# Antibody substitutions against a bacterial macro domain

The binder covers an acidic stretch of a bacterial macro domain-containing protein, running from the N-terminal segment across a partly hydrophobic patch of strands and loops to the C-terminal helix and tail. Everything said here about binding, structures and outcomes alike, comes from computed predictions rather than measurement.

Target sequence: MHIEKLEPGEVFVFGANATGAHGAGAARTAYEKFGAVWGQGNGLQGQSYGIDTMSGREVMAREVDVFLDFARQHPELTFLVTPIGCGIAGYTPAEVAPLFGDVPENVVLPEQFTEVLGD

Starting antibody Fv: VH: QVQLVQSGGGVVQPRRSLRLSCAASGFTFSKYRMHWVRQAPGKGLEWVAVIRLRPNVKYYADSVKGRFTVSRDNSKNTLYLQMNSLRAEDTSVYYCARDTYFKRFGYRIYEYFDTWGQGTLVTVSS VL: QPVLTQPPSASGSPGQRVTISCSGSSSFFGRSNLNWYQQLPGTAPKLLIYSNNKRPSGVPDRFSGSKSGTSASLAISGLQSEDEAVYYCAAGRRPSGRRVVFGGGTKLTVL

Here is the predicted structure of the unmutated complex.
């Protein structure tokens, strides 16, 4: 959790839990810096977007698909994806990166995922 | 020093094929995305294709999709452009280019070409 | 797909300041960083400005770039005869970098 600022139109994509308790990791950064809303789990919040990574692999996969569809509908925005699921949720980049195998042009993946995907 | 040296090219008839080569030196070739850009005589620059770190990750301009194939041989530090079904409008100087990146904490941002080959003329003429 | 529009030509006298504009559609261009390439006669393009306003090593500070909204400018101060070239703006589709869109180029004449 190291990016310190966003340009206008950029969105910080973080791993969330279902209850919106943004107390650690990228979720805390989103809450403190990028307008994430305490009590809101997934979806767009200020200059941030939450993906539920804490409710099991199948939920996470569906949440990523929802996110990617959202990104396709908002070509004016740029989405900076953190290594979601690879902190508290305990997944490896090898497990998560394949969920991002076909992303729209306005989605930026972290190095941990692009290394897995060979981007 | 980073260098891209091109070869291939020449005069060919329409509907024929040609392969361009771009030999890289002075950097770890396999760690860079590579592009082809062309320039028709008296005209501007037109992006043609990109190949990423994995050789199967490639994208093309609509004007060449289905006819051109970009490839790389990382063991030979060489980028290729296979041009099939050539048309008169493919007549251009073809450049290879290295897509360098800068780091934005945790991200690699690719948006500019820092090194270009010298260019190779392809003329498609009956 | 984004289209980048540049004036086809520009001119100035030695020592003067000239600006070259680059504009595009609002849907993608407003999020893209802009680069500038210089192409001297008979040579390959050379990176002049990246990330809207940054200069690579070896490019004099009399070259400067700016971007606001869907418009960008290259400014050349202290114009010299060796600045006579074609100048291209370029935008990558910023986050993925799959393709690069070039402007049509501006031929700068030094009078």
């Amino acid at each position: 959790m190291h990016i310190e600022k966003l340009e206008p139109g950029e969105v910080f994509v973080f791993g969330a839990n279902a209850t919106g308790a943004h107390g650690a990791g990228a979720a805390r950064t989103a809450y403190e810096k990028f307008g994430a809303v305490w009590g809101q789990g997934n979806g767009l919040q200020g200059q941030s977007y939450g993906i539920d990574t804490m409710s099991g692999r199948e939920v996470m996969a569906r949440e990523v698909d929802v996110f990617l569809d959202f990104a396709r509908q908002h070509p004016e925005l740029t989405f900076l994806v953190t290594p979601i699921g690879c902190g508290i949720a305990g997944y490896t980049p090898a497990e998560v990166a394949p969920l991002f195998g076909d992303v729209p042009e306005n989605v930026v993946l972290p190095e941990q995922f692009t290394e897995v995907l060979g981007d | 020093q980073v260098q891209l040296v091109q070869s291939g090219g020449g005069v060919v008839q329409p509907r024929r094929s040609l392969r361009l080569s771009c030999a890289a030196s002075g950097f770890t070739f396999s760690k860079y995305r590579m592009h082809w850009v062309r320039q028709a005589p008296g005209k501007g620059l037109e992006w043609v294709a990109v190949i990423r770190l994995r050789p199967n990750v490639k994208y093309y301009a609509d004007s060449v999709k289905g006819r051109f194939t970009v490839s790389r041989d990382n063991s030979k530090n060489t980028l290729y452009l296979q041009m099939n079904s050539l048309r008169a409008e493919d007549t251009s100087v073809y450049y290879c280019a290295r897509d360098t990146y800068f780091k934005r904490f945790g991200y690699r941002i690719y948006e500019y070409f820092d090194t270009w080959g010298q260019g190779t003329l392809v003329t498609v003429s009956s | 797909q984004p289209v980048l529009t540049q004036p086809p030509s520009a001119s100035g006298s030695p020592g003067q300041r000239v600006t070259i504009s680059c504009s595009g559609s609002s849907s993608f261009f407003g999020r893209s960083n802009l680069n500038w390439y210089q192409q001297l006669p008979g040579t390959a393009p050379k990176l002049l400005i990246y990330s809207n306003n940054k200069r690579p090593s070896g490019v004099p500070d009399r070259f400067s770039g700016s971007k606001s909204g869907t418009s960008a400018s290259l400014a050349i101060s202290g114009l010299q005869s060796e600045d006579e070239a074609v100048y291209y703006c370029a935008a990558g589709r910023r986050p993925s970098g799959r393709r690069v869109v070039f402007g049509g180029g501006t031929k700068l004449t030094v009078l």

HC and LC mark the antibody's heavy and light chains, each numbered sequentially; residues without a chain label belong to the target. Each mutant is made from, and compared with, the incumbent, the best design so far.

## LC glycine 97 to serine

LC Gly97, in CDR-L3, has no steady contact with the target. With serine there, the mutant ranks about the same and is not kept. The new side chain only grazes Glu105, while polar contacts elsewhere reshuffle without apparent net gain.

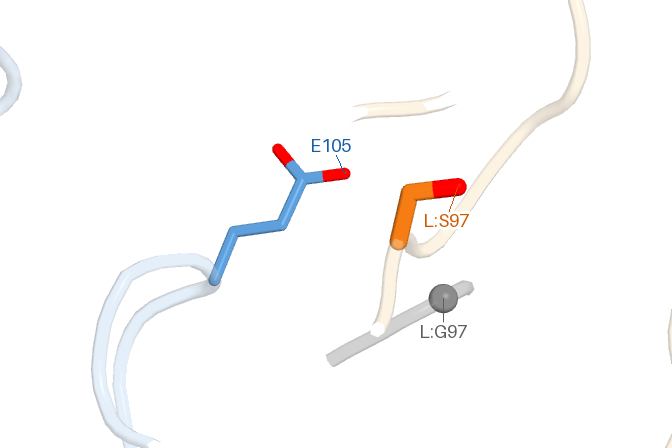
LC glycine 97 to serine beside Glu105, with the old residue gray, the new one orange and the target blue. Dashes in these pictures mark polar contacts in a single prediction; the discussion ignores those that don't recur across predictions.

## HC phenylalanine 105 to tyrosine

HC Phe105, in CDR-H3, rests against His2. Tyrosine is expected to make little difference, so the incumbent stays. The ring now lies against Ile3 and Glu4, and HC Tyr107 picks up Met1 and Ile3, but HC Arg104 loses Ile3. This looks like an even trade.

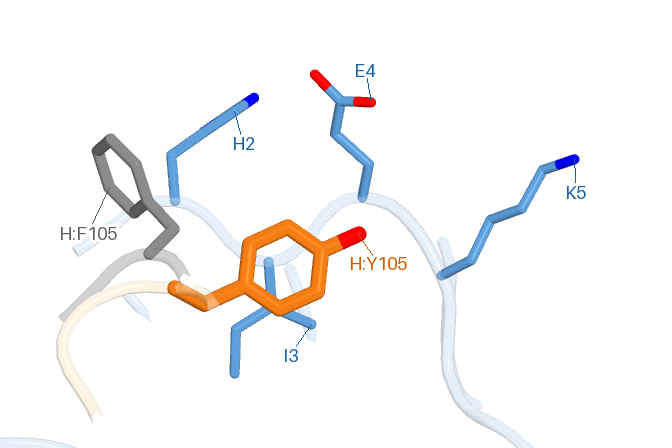
HC phenylalanine 105 to tyrosine, with His2, Ile3, Glu4 and Lys5.

## HC phenylalanine 105 to isoleucine

Here the ring against His2 gives way to a branched aliphatic side chain. The mutant ranks far worse, with no reliable placement on the target. Branching so close to the backbone may hinder the conformation CDR-H3 needs.

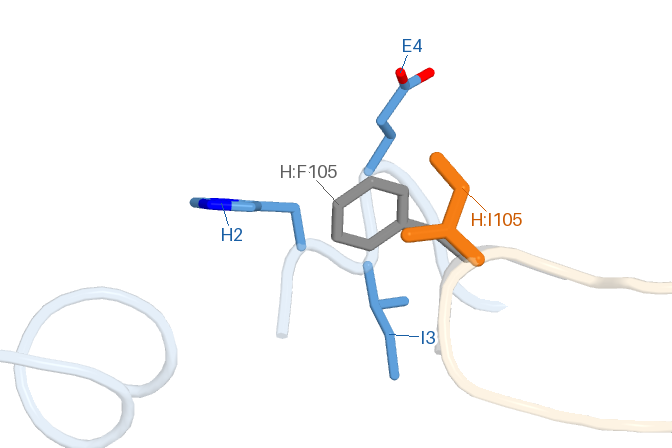
HC phenylalanine 105 to isoleucine, with His2, Ile3 and Glu4.

## HC arginine 54 to phenylalanine

HC Arg54, in CDR-H2, hydrogen-bonds to the Val116 backbone, lies along Leu117 and Gly118, and pairs main chain to main chain with Gly118. This substitution is expected to hurt. Phenylalanine retains only packing against Gly118, suggesting that the exposed backbone at the helix end prefers a hydrogen-bond donor.

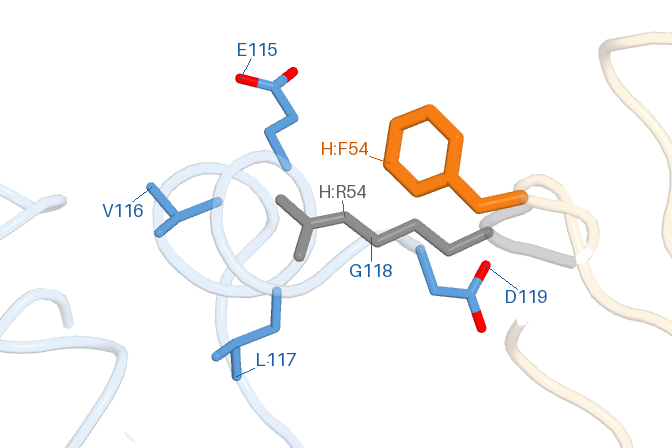
HC arginine 54 to phenylalanine, beside target residues Glu115 through Asp119.

## HC leucine 53 to asparagine, arginine 104 to phenylalanine and glycine 106 to histidine; LC arginine 31 to phenylalanine

HC Leu53 and HC Gly106 make main-chain hydrogen bonds with Gly118 and Glu111, respectively. HC Arg104 touches Ile3 and forms a salt bridge with Glu10, while LC Arg31 bonds to the backbone of Pro75 and Glu76. The mutant underperforms badly in silico and has no dependable pose. Removing positive charge opposite an acidic surface could contribute, but no single substitution can be blamed.

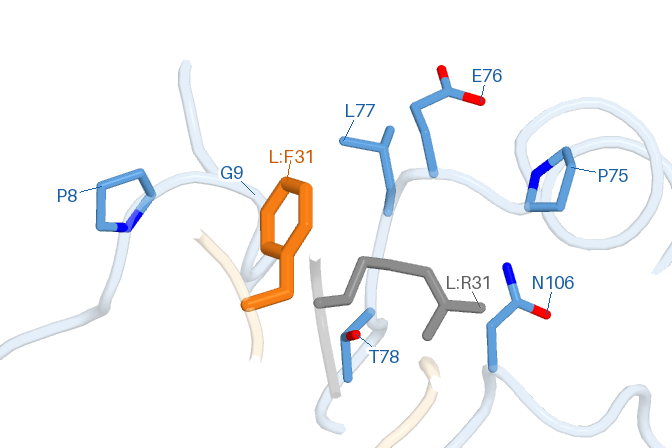
LC arginine 31 to phenylalanine, with nearby target residues including Pro75, Glu76 and Thr78.

## HC glycine 106 to proline, tyrosine 107 to asparagine and arginine 108 to histidine; LC arginine 98 to leucine

HC Gly106 and HC Arg108 hold Glu111, by main-chain bond and salt bridge. Between them, HC Tyr107 nestles against Leu80, Val81, Val108, Leu109 and Pro110 and bonds to the Val81 backbone. LC Arg98 reaches Glu105 and the Val103 backbone. Together the substitutions rank far worse. No credible complex emerges, perhaps because hydrophobic and polar contacts are disturbed at once.

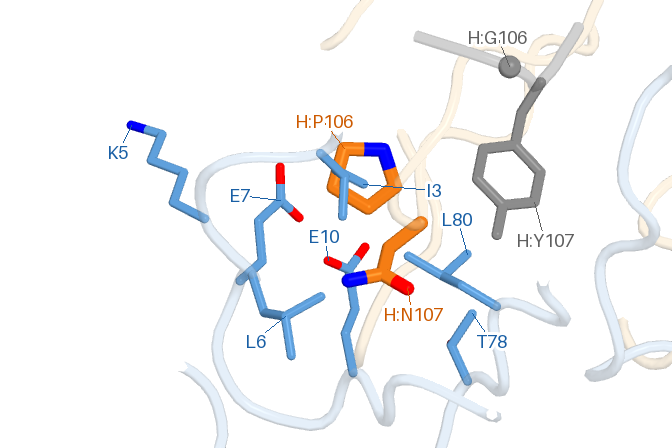
HC tyrosine 107 to asparagine and glycine 106 to proline, overlaid on the incumbent's pose near Ile3, Glu10 and Leu80.

## HC arginine 52 to leucine and arginine 54 to lysine; LC arginine 94 to glycine and glycine 97 to serine

HC Arg52 forms a salt bridge with Asp119, and HC Arg54 holds the backbone of Val116 and Gly118. Neither LC position has a steady contact. This mutant outperforms the incumbent in silico and replaces it, carrying all four substitutions forward.

HC Leu52 still lies against Asp119, without the salt bridge, and HC Lys54 preserves the bonds to Val116 and Gly118. LC Gly94 brushes Glu105, and LC Ser97 hydrogen-bonds to it as LC Ser96 lets go. Since LC Ser97 alone was neutral, the gain presumably involves the other substitutions or their combination.

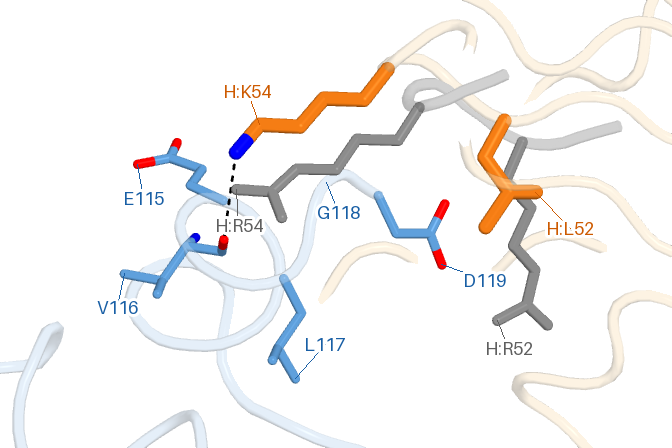
HC arginine 54 to lysine and arginine 52 to leucine, beside target residues Glu115 through Asp119.

## HC lysine 54 to asparagine; LC arginine 93 to glutamine, glycine 94 to lysine and serine 96 to valine

HC Lys54 bonds to Val116 and Gly118. LC Arg93 leans on Glu105, which LC Gly94 only skims, and LC Ser96 grazes Val108. The set is expected to hurt severely, and its pose is unresolved. Asparagine may be too short to reach Val116, or CDR-L3 may be distorted; this mutant cannot separate the two.

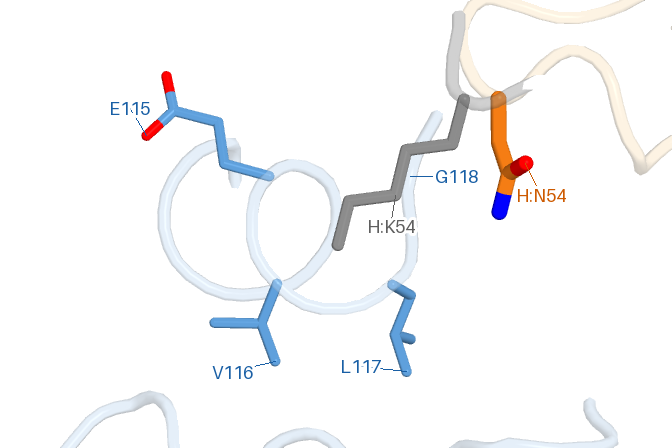
HC lysine 54 to asparagine, with Glu115, Val116, Leu117 and Gly118.

## HC glycine 106 to proline

HC Gly106 pairs with the main chain of Glu111. Proline on its own ranks far worse, leaving the antibody without a convincing pose. Its ring adds bulk, restricts the backbone and removes the amide hydrogen, any of which could spoil that close approach.

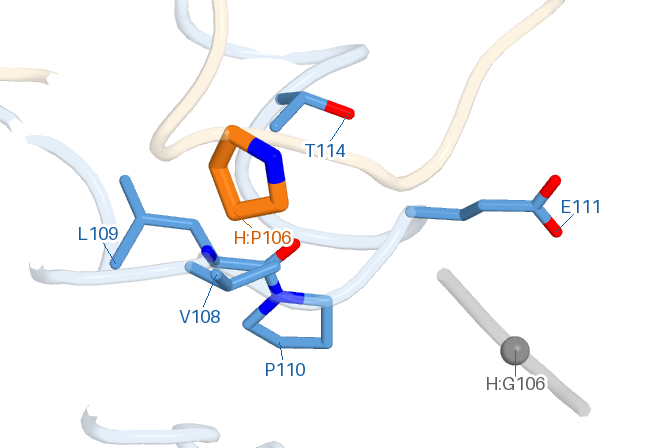
HC glycine 106 to proline, overlaid on the incumbent's pose near Leu109, Pro110 and Glu111.

## HC leucine 52 to valine, lysine 103 to leucine and glycine 106 to proline; LC serine 97 to arginine

HC Leu52 touches Asp119, HC Lys103 forms a salt bridge with Glu111, HC Gly106 bonds to that residue's backbone, and LC Ser97 bonds to Glu105. In silico, the mutant underperforms by a wide margin and cannot be placed with confidence. The proline does as much alone, so little can be inferred about its companions.

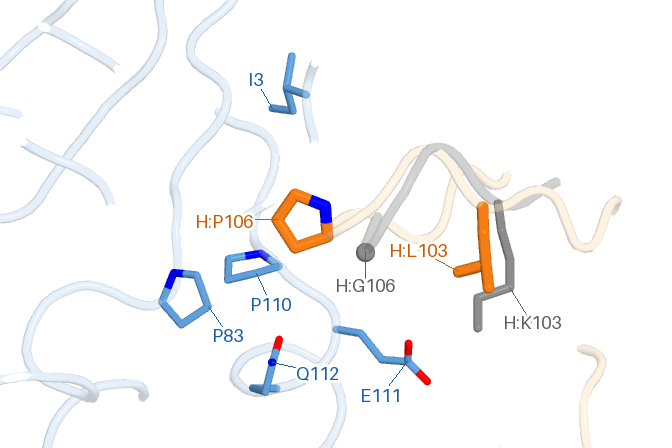
HC glycine 106 to proline and lysine 103 to leucine, with Pro110, Glu111 and Gln112.

## HC glycine 106 to alanine

Alanine adds just a methyl group where HC Gly106 meets the Glu111 backbone. It is expected to hurt greatly, and no trustworthy pose results. Alanine retains the amide hydrogen, so crowding, or a need for backbone angles that favor glycine, is the likelier explanation.

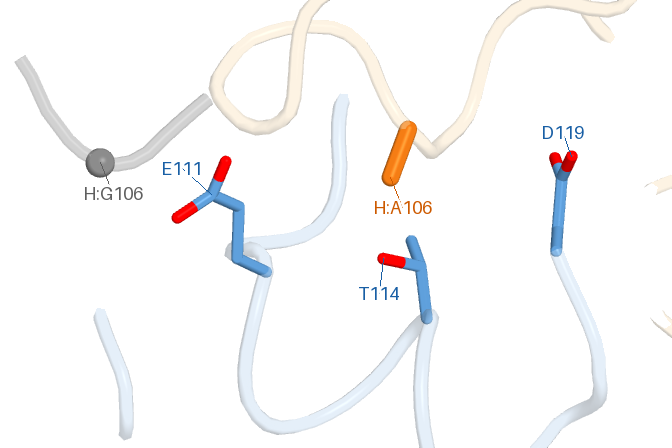
HC glycine 106 to alanine, overlaid on the incumbent's pose with Glu111, Thr114 and Asp119.

## HC tyrosine 107 to leucine

HC Tyr107 covers the patch around Leu80 and Pro110 and bonds to the Val81 backbone. The leucine mutant ranks far worse, with no well-defined complex. Hydrophobicity alone seems insufficient: leucine lacks the ring's reach, its flat face and its hydroxyl.

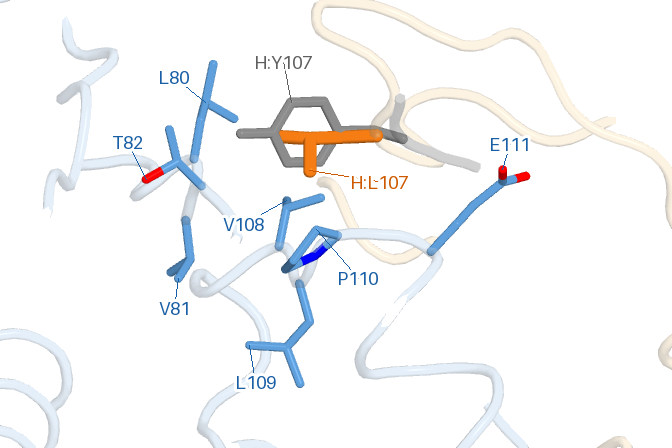
HC tyrosine 107 to leucine, with Leu80, Val81, Val108, Leu109 and Pro110.

## HC arginine 104 to threonine

In the incumbent, HC Arg104 lies along Ile3, bonds to the Lys5 backbone and pairs with Glu10. Threonine underperforms heavily in silico, and the binding mode becomes uncertain. A short, neutral side chain probably cannot span these partners or complement the glutamate's charge.

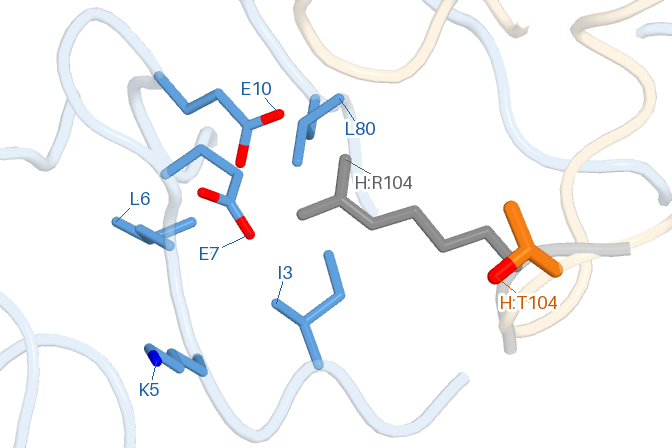
HC arginine 104 to threonine, with Ile3, Lys5 and Glu10.

## HC glycine 106 to serine

Serine puts a small polar side chain at HC Gly106's main-chain contact with Glu111. The mutant ranks far worse and lacks a reliable pose. Taken with alanine and proline, this suggests that the position tolerates no side chain.

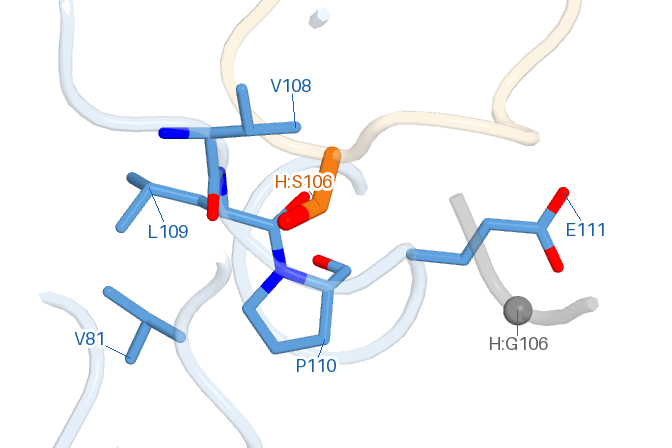
HC glycine 106 to serine, overlaid on the incumbent's pose near Val81, Pro110 and Glu111.

## HC tyrosine 107 to phenylalanine, arginine 108 to asparagine and tyrosine 110 to methionine; LC arginine 98 to tryptophan

HC Tyr107 occupies the hydrophobic patch, and HC Arg108 forms salt bridges with Glu111 and Glu115. HC Tyr110 and LC Arg98 only brush Asp119 and Val103, respectively. The combination is expected to hurt badly, and no clear pose is found. Losing the hydroxyl's bond to Val81 and the salt bridges could explain this, though neither loss is isolated.

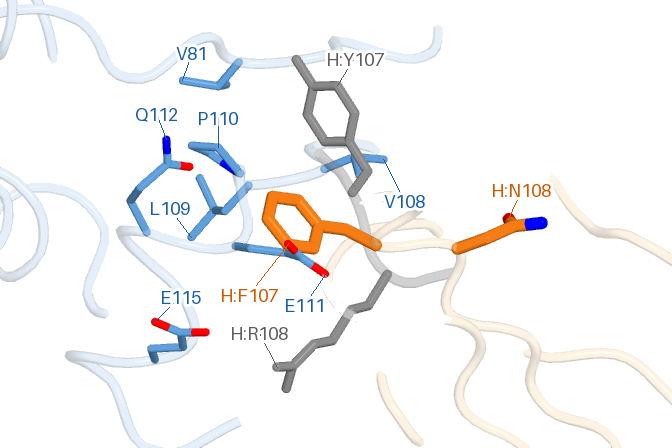
HC tyrosine 107 to phenylalanine and arginine 108 to asparagine, overlaid on the incumbent's pose near Val81, Glu111 and Glu115.

## HC phenylalanine 105 to glycine

HC Phe105 now rests on Met1 and His2, and glycine removes its side chain altogether. The mutant ranks better and becomes the incumbent. HC Gly105 scarcely reaches His2, but HC Tyr107 gains contact with Ile3. Added flexibility may let the loop settle, which would fit tyrosine being neutral and the more restrictive isoleucine faring poorly.

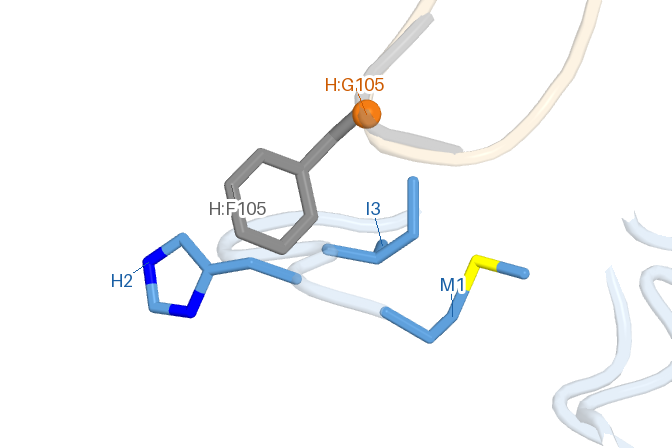
HC phenylalanine 105 to glycine, with Met1, His2 and Ile3.

## LC phenylalanine 29 to methionine

LC Phe29, in CDR-L1, makes no lasting contact with the target. Methionine is expected to help, and is kept. It makes no steady contact either, so the contacts do not explain the gain.

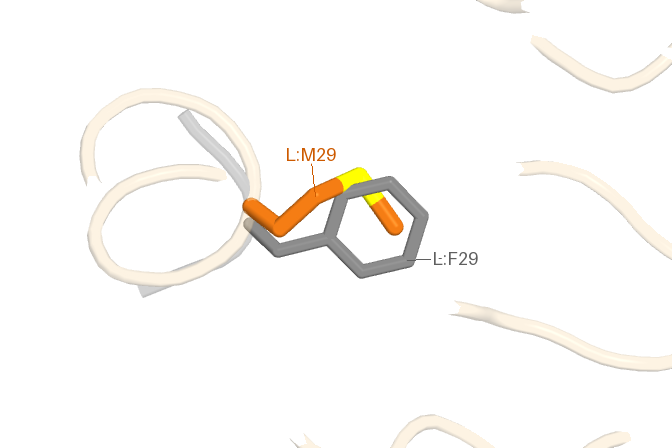
LC phenylalanine 29 to methionine, with no target residue close enough to draw.

## What this target wants from a binder

The best design overall carries HC Leu52, Lys54 and Gly105 with LC Met29, Gly94 and Ser97. It ranks far better than the start, and its predicted interface is confident.

Final antibody Fv: VH: QVQLVQSGGGVVQPRRSLRLSCAASGFTFSKYRMHWVRQAPGKGLEWVAVILLKPNVKYYADSVKGRFTVSRDNSKNTLYLQMNSLRAEDTSVYYCARDTYFKRGGYRIYEYFDTWGQGTLVTVSS VL: QPVLTQPPSASGSPGQRVTISCSGSSSFMGRSNLNWYQQLPGTAPKLLIYSNNKRPSGVPDRFSGSKSGTSASLAISGLQSEDEAVYYCAAGRGPSSRRVVFGGGTKLTVL

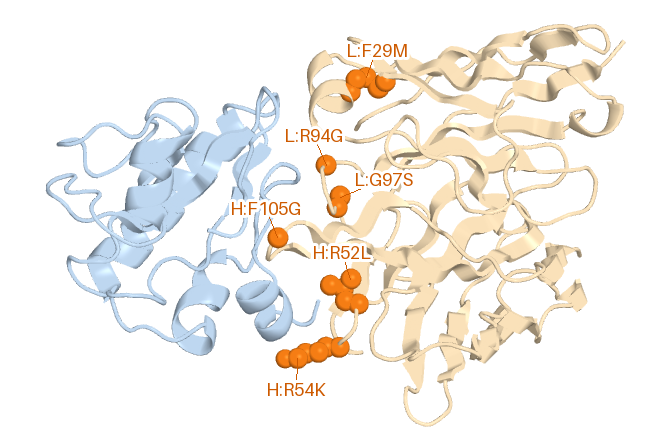
The final complex, with the target pale blue, the binder pale orange and side chains that differ from the start as orange spheres.

The predictions favor an interface built around CDR-H3: tyrosine at HC 107 for the hydrophobic patch and Val81 backbone, glycine at HC 106 against Glu111, and arginine at HC 104 for Glu10. Glycine is also preferred at HC 105. HC Lys103 and HC Arg108 supply positive charge to Glu111, the latter also to Glu115, though neither is tested alone.

At the target's tail, the models favor a long donor, lysine or arginine, at HC 54. The HC Leu53 backbone also holds Gly118, and HC Arg33 pairs with Asp119. On the other flank, LC Ser27 meets Pro75 and Glu76, LC Pro95 covers Thr78 and Val108, and LC Arg93 and LC Ser97 engage Glu105.

The predictions argue against any side chain at HC 106, isoleucine at HC 105, phenylalanine at HC 54, and giving up either the tyrosine at HC 107 or the long, charged side chain at HC 104.